The site on this Sphingomonas DUF3617 family protein mixes greasy side chains with polar groups, spread over strands and loops. A binder has to cover the former while finding hydrogen-bond partners for any of the latter that it buries. Here the binder is a nanobody, and both chains are numbered sequentially, without an antibody numbering scheme.

Target: MCVGATLVVAATPLPRLAQIPGGLWEVSGIPGQAPVRQCFSTRTITQFEHRGEACPRTVVSQSGDTTVLQYNCPSGGFGRSEVTVITPRSLRIDTQGISRGLPFHFVMQARRIGGCPGY

Starting nanobody: QVQLVESGGGLVQAGGSLKVSCAASGRTFSIGSMAWFRQAPGKEREFVSGIFGNGSIFYADSVKGRFTISRDNTKNTVSLQMDSLKPEDTAVYYCAAQPASDYGYMAEGELDYWGQGTQVTVSS

Computed backbone of the complex, before any changes:
């Protein structure tokens, strides 16, 4: 699997992750930051560092409750997110990549705390 | 308390190779994230390569394929093998670390410990 100009193959459905609704989520575990409460979809929460971009994504692997995703962004950033469904309302997201030319790696906890219009 | 000391800098001709090393000393600790930065005269310090506590390795685009970072936990050292050196690689190379955490950003302001730097000069 190559970064950059590689063809992006459409992923099969994500069984556990695909069942997780969008809505108001609280995301914590980012070093030096208070928890973030925002409306998220499955797409935006799994590419959290680049949540403001439409970044094509590929499923690298799926195993039980864990899905590994890779995404590449028009801005040149990229990431790899290991998403584990703990409960229908809580996720563990181990994410790493390049944002604004610099490496990042952090483990987030995400908890759904309500609905959002349009989610 | 951690002290970082770089070594291995020097003068080399373009196309040559050089290995810089960073030794950590001080109280016993688990080394977390470690990175190499460099600063050319008149320029801002820039990221070169880094390794997170989980072993994930990243390189700046300008050095990818030419530089190799490695870590030896038994010697508390991180090394940067620099091959196919170019004049634009001329800089002071700094080792930086955040030993208390395996997580975060490899940004200058997020790394608490810095070495004094070692000069690398690549002549044309």
């Amino acid at each position: 699997m190559c970064v950059g100009a590689t063809l992006v193959v459409a992923a099969t459905p994500l069984p556990r992750l695909a069942q997780i609704p969008g809505g108001l989520w609280e995301v914590s575990g980012i070093p030096g930051q208070a928890p973030v409460r925002q409306c998220f979809s499955t797409r935006t929460i799994t590419q959290f560092e680049h949540r403001g971009e439409a970044c094509p994504r590929t499923v690298v692997s799926q195993s039980g409750d864990t899905t590994v995703l890779q995404y590449n962004c028009p801005s040149g950033g990229f990431g790899r997110s290991e998403v584990t469904v703990i409960t229908p309302r809580s996720l563990r997201i181990d994410t790493q990549g390049i944002s604004r030319g610099l490496p990042f790696h952090f483990v987030m906890q995400a908890r759904r705390i309500g609905g959002c219009p349009g989610y | 308390q951690v002290q970082l000391v770089e070594s291995g800098g020097g003068l080399v001709q373009a196309g040559g190779s050089l290995k810089v090393s960073c030794a950590a000393s001080g109280r016993t600790f688990s080394i977390g994230s470690m990175a190499w930065f460099r600063q050319a005269p008149g320029k801002e310090r820039e990221f070169v390569s880094g390794i997170f506590g989980n072993g994930s390795i990243f390189y700046a685009d300008s050095v990818k394929g030419r530089f190799t970072i490695s870590r030896d936990n038994t010697k508390n050292t991180v090394s940067l093998q620099m091959d196919s050196l170019k004049p634009e690689d001329t800089a002071v190379y700094y080792c930086a670390a955040q030993p208390a955490s395996d997580y975060g950003y490899m940004a200058e302001g997020e790394l608490d410990y810095w070495g004094q730097g070692t000069q690398v000069t690549v002549s044309s």

The starting nanobody meets the target with framework F47 and its CDR2 and CDR3 loops. Each design changes the parent, meaning the best design so far, and is compared with it. All structures and binding effects are computed estimates that experiments would have to confirm.

## Design 1: tyrosine at 54

N54Y is a far poorer predicted binder. In the parent, this CDR2 asparagine hydrogen-bonds to target Q96 and rests against H105. With tyrosine, no reliable binding arrangement emerges, perhaps because the ring is too large to sit where the compact amide does.

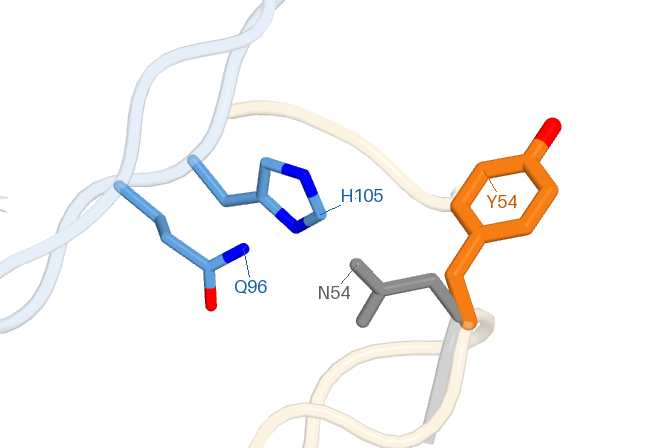
N54Y beside target Q96 and H105, with the old side chain gray, the new one orange and the target blue. In every panel, a dashed line is a polar contact in that particular model; the text follows the consensus of the predictions, so the two can differ.

## Design 2: polar rings in CDR2

F52H+F58Y+D102N+M106A gives a much poorer predicted binder, with no dependable pose. The parent's F52 covers target P103, F104 and H105, while F58 lies against F78, Q96–I98 and P103. Histidine makes position 52 more polar, and alanine shortens a side chain that touched target P103. Either could hurt, but their effects cannot be separated from the other changes.

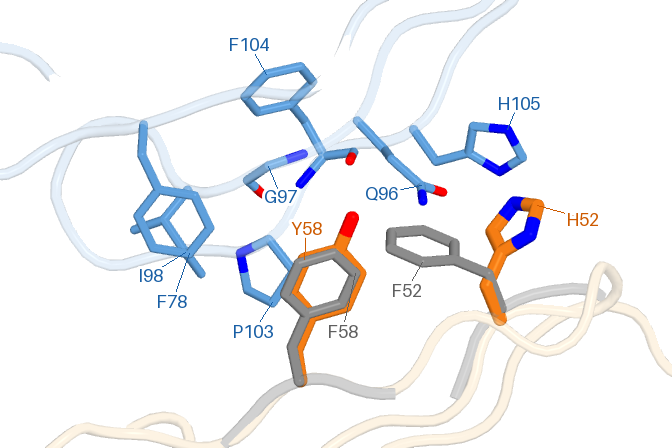
F58Y and F52H overlaid on the parent's pose, near target F78, Q96–I98 and P103–H105.

## Design 3: replacing aromatics

Combining F52N+S56P+F58I+Y103Q also makes a far poorer predicted binder. It strips away both CDR2 phenylalanines, the S56 hydroxyl near target Q96, and the CDR3 tyrosine covering target H105–V107. The complex becomes uncertain, and no single change can be blamed.

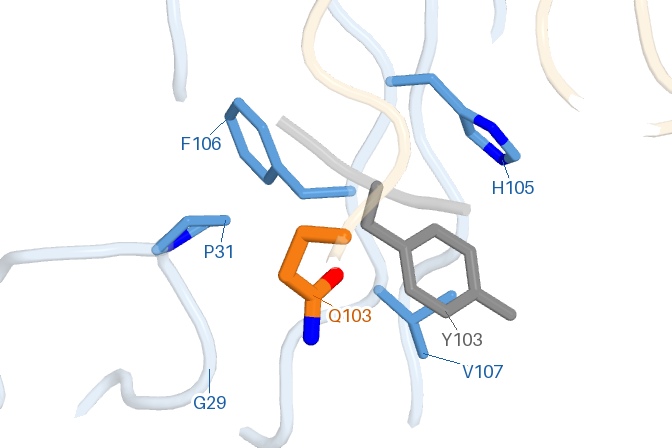
Y103Q overlaid on the parent's pose, near target P31 and H105–V107.

## Design 4: different rings

With F52W+F58H+M106F+G109S, the nanobody is a much poorer predicted binder. Positions 52, 58 and 106 all touch target P103 in the parent, whereas G109 makes no lasting contact. Reshaping so much around one proline may spoil the fit, though there is no trustworthy pose to check.

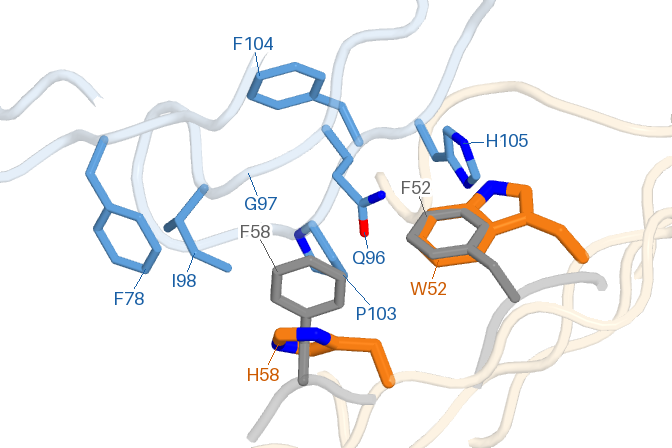
F52W and F58H near target F78, Q96–I98 and P103–H105.

## Design 5: asparagine at 104

G104N on its own yields a far poorer predicted binder. The parent's glycine, in CDR3, forms a backbone-to-backbone hydrogen bond with target H105. The variant cannot be placed with confidence, suggesting that asparagine is too bulky where the chains approach so closely.

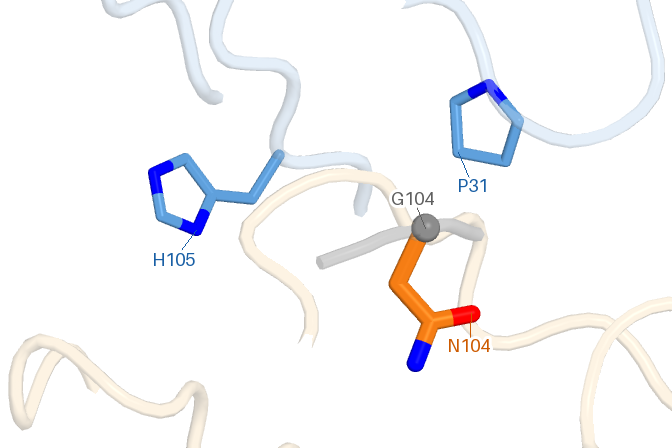
G104N near target P31 and H105.

## Design 6: isoleucine at 52

F52I is a much poorer predicted binder, and its placement is unresolved. Isoleucine is still hydrophobic, so greasiness alone seems insufficient. A branched side chain probably cannot reproduce the flat face that phenylalanine presents to target P103–H105.

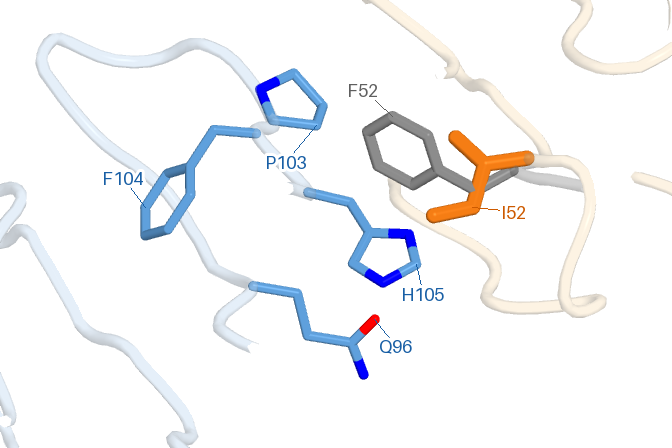
F52I overlaid on the parent's pose, near target Q96 and P103–H105.

## Design 7: proline at 100

A100P is a better predicted binder and becomes the parent. Neither residue at this CDR3 position steadily touches the target, but the neighbors shift. Binder D102 gains a backbone hydrogen bond and packing with target V107, and Y103 trades target H105 for I30. Binder Y105 lets go of target E49. Proline restricts the backbone, so it may favor a loop shape that pairs further along the target strand.

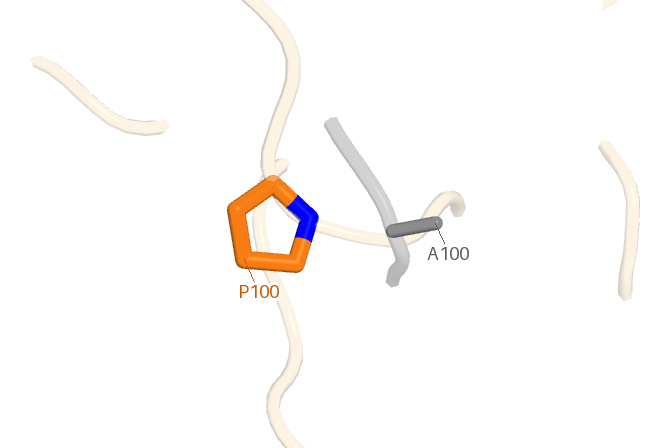
A100P, with no target residue close enough to be drawn.

## Design 8: serine at 104

Adding G104S produces a better predicted binder, and the change is kept. The backbone hydrogen bond to target H105 persists and nothing new appears, so contacts do not explain the gain. Serine may steady the loop while fitting where asparagine, tried on the earlier parent, apparently could not.

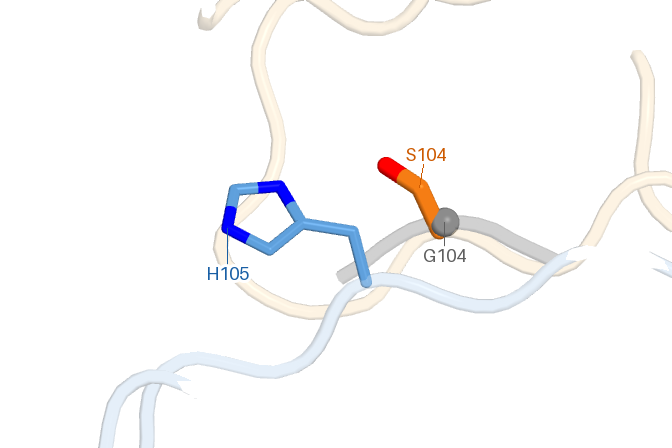
G104S beside target H105.

## Design 9: serine at 54

N54S makes a poorer predicted binder. The hydrogen bond to target Q96 disappears, and serine only grazes H105. Together with N54Y, this suggests that asparagine has a suitable reach: serine falls short, and tyrosine is too large.

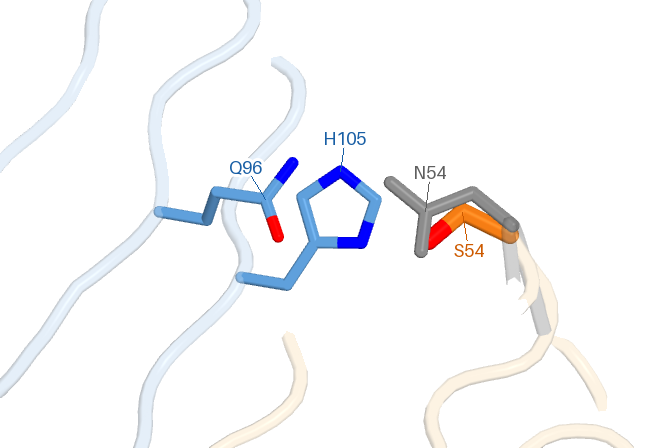
N54S beside target Q96 and H105.

## Design 10: a hydroxyl and CDR3 changes

F58Y+D102P+G109S+L111F is a better predicted binder, and all four changes carry forward. Y58 keeps the ring's contacts with target F78, G97, I98 and P103 and adds a hydrogen bond to Q96. Binder P102 retains the backbone bond to target V107 but loses the packing, while S109 and F111 make no steady contact.

The new bond is a plausible contributor, though it is not tested alone. F58Y and G109S appeared in designs 2 and 4 respectively, so a poor combination need not condemn each member.

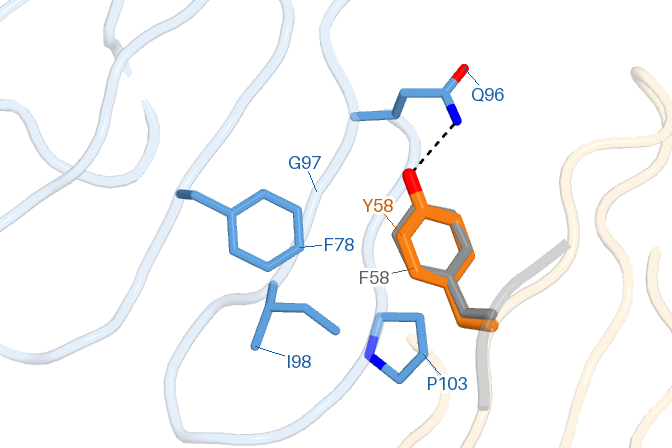
F58Y against target F78, Q96–I98 and P103.

## Design 11: histidine at 102

P102H is about as good a predicted binder as the parent, which stays in place. Histidine keeps the backbone bond to target V107 and adds packing against it, to no clear benefit. This position seems to work mainly through its backbone.

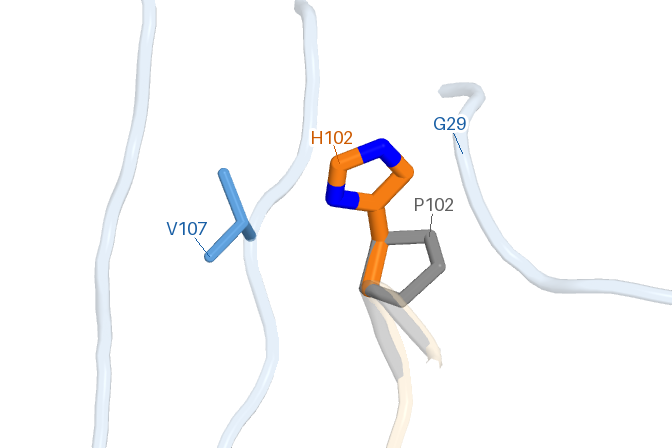
P102H near target G29 and V107.

## Design 12: acidic side chains

F52D+S101G+P102E+M106Y turns out a far poorer predicted binder, lacking a credible pose. Aspartate puts a charge where a ring covered target P103–H105, a likely liability. However, glycine may also loosen CDR3 near target P31, and the changes at 102 and 106 alter residues that pair with the target's backbone.

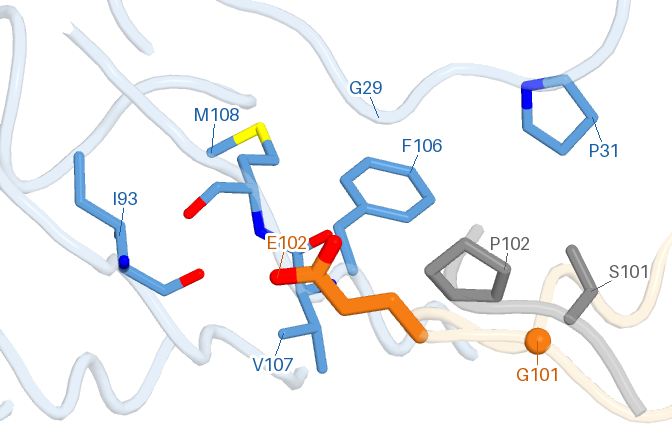
P102E and S101G overlaid on the parent's pose, near target G29, P31 and F106–M108.

## Design 13: tryptophan at 52

F52W alone gives a much poorer predicted binder, with no convincing complex. Tryptophan is aromatic, but its larger ring system may crowd target P103–H105. Since isoleucine also fares badly, this spot appears to need both the size and the shape of phenylalanine.

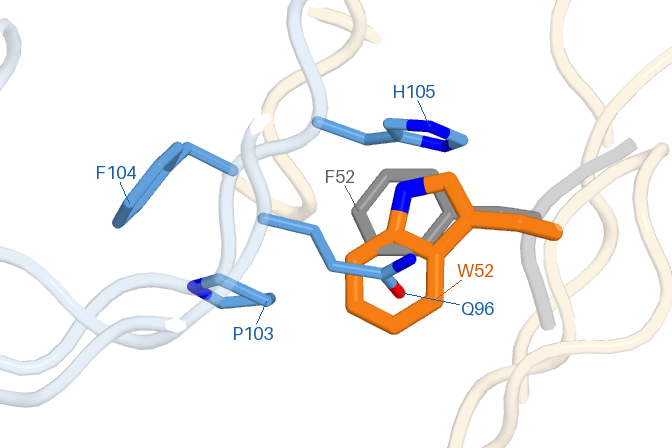
F52W near target Q96 and P103–H105.

## Design 14: histidine and branched side chains

The set Y58H+S101G+P102I+Y103L is a far poorer predicted binder. It replaces the ring that hydrogen-bonds to target Q96 and the one now covering target I30, P31 and F106, while removing a proline and adding a glycine in CDR3. Lost packing and added flexibility could both matter, but the pose is too uncertain to tell.

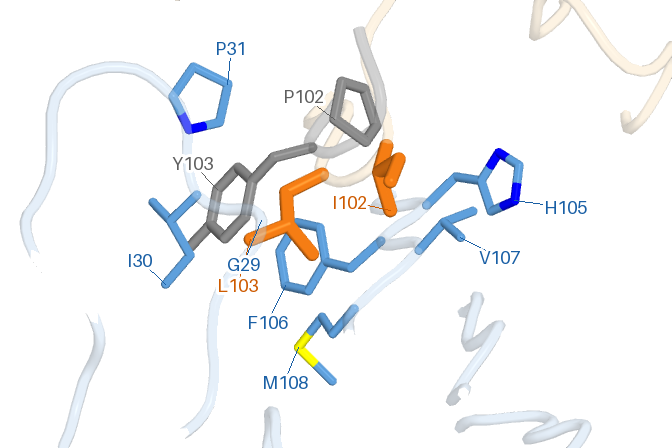
Y103L and P102I overlaid on the parent's pose, near target G29–P31 and H105–M108.

## Design 15: leucine at 105

Y105L is a poorer predicted binder. In this parent, the CDR3 tyrosine nestles against target S99, R100 and L102–F104, hydrogen-bonding to R100 and the S99 backbone. Leucine retains only the F104 contact, and binder F47 also loses touch with target L102. Tyrosine's length and hydroxyl probably let it engage a loop that leucine cannot reach.

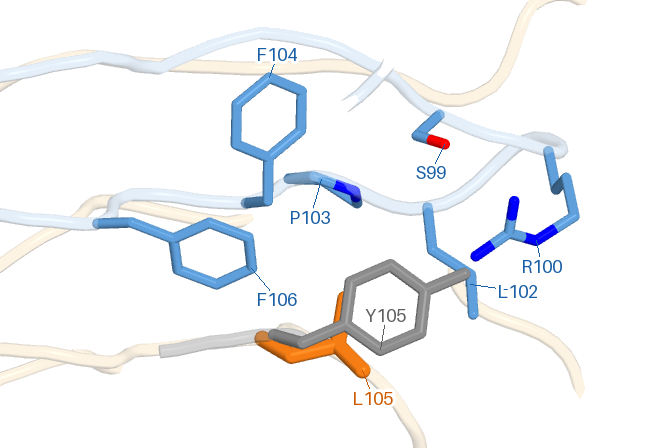
Y105L near target S99, R100, L102–F104 and F106.

## What the target favors

The best overall is design 10, carrying F58Y+A100P+D102P+G104S+G109S+L111F. It is a far better predicted binder than the starting nanobody, and its interface is modelled with confidence.

Final nanobody: QVQLVESGGGLVQAGGSLKVSCAASGRTFSIGSMAWFRQAPGKEREFVSGIFGNGSIYYADSVKGRFTISRDNTKNTVSLQMDSLKPEDTAVYYCAAQPPSPYSYMAESEFDYWGQGTQVTVSS

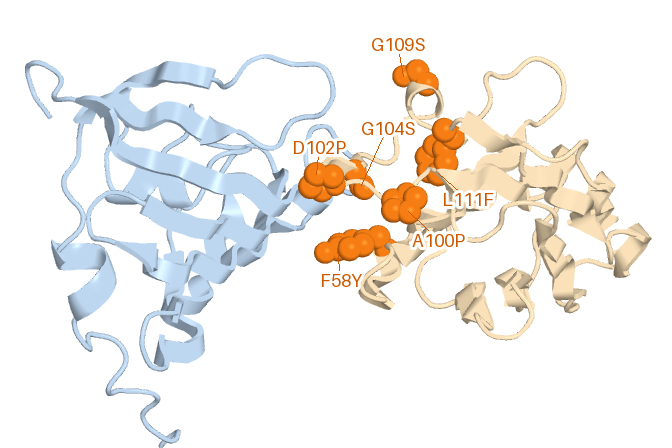
The final complex, with the target pale blue, the binder pale orange and the changed side chains as orange spheres.

The predictions favor a CDR3 whose backbone pairs with the target, joining binder 102, 104 and 106 to target V107, H105 and P103, respectively. Proline at 100 appears to support this arrangement. Position 104 favors a small serine, while 102 accepts proline or histidine.

Around that pairing, they favor aromatic cover: phenylalanine at binder 52 over target P103–H105, and tyrosine at 105 against the S99–F104 stretch. Binder F47, Y58 and Y103 extend the cover, though their individual contributions are not isolated. Target Q96 takes hydrogen bonds from binder N54, S56 and Y58.

The changes to avoid, on these predictions, are replacing F52, lengthening or shortening N54, putting asparagine at 104, and trading Y105 for leucine.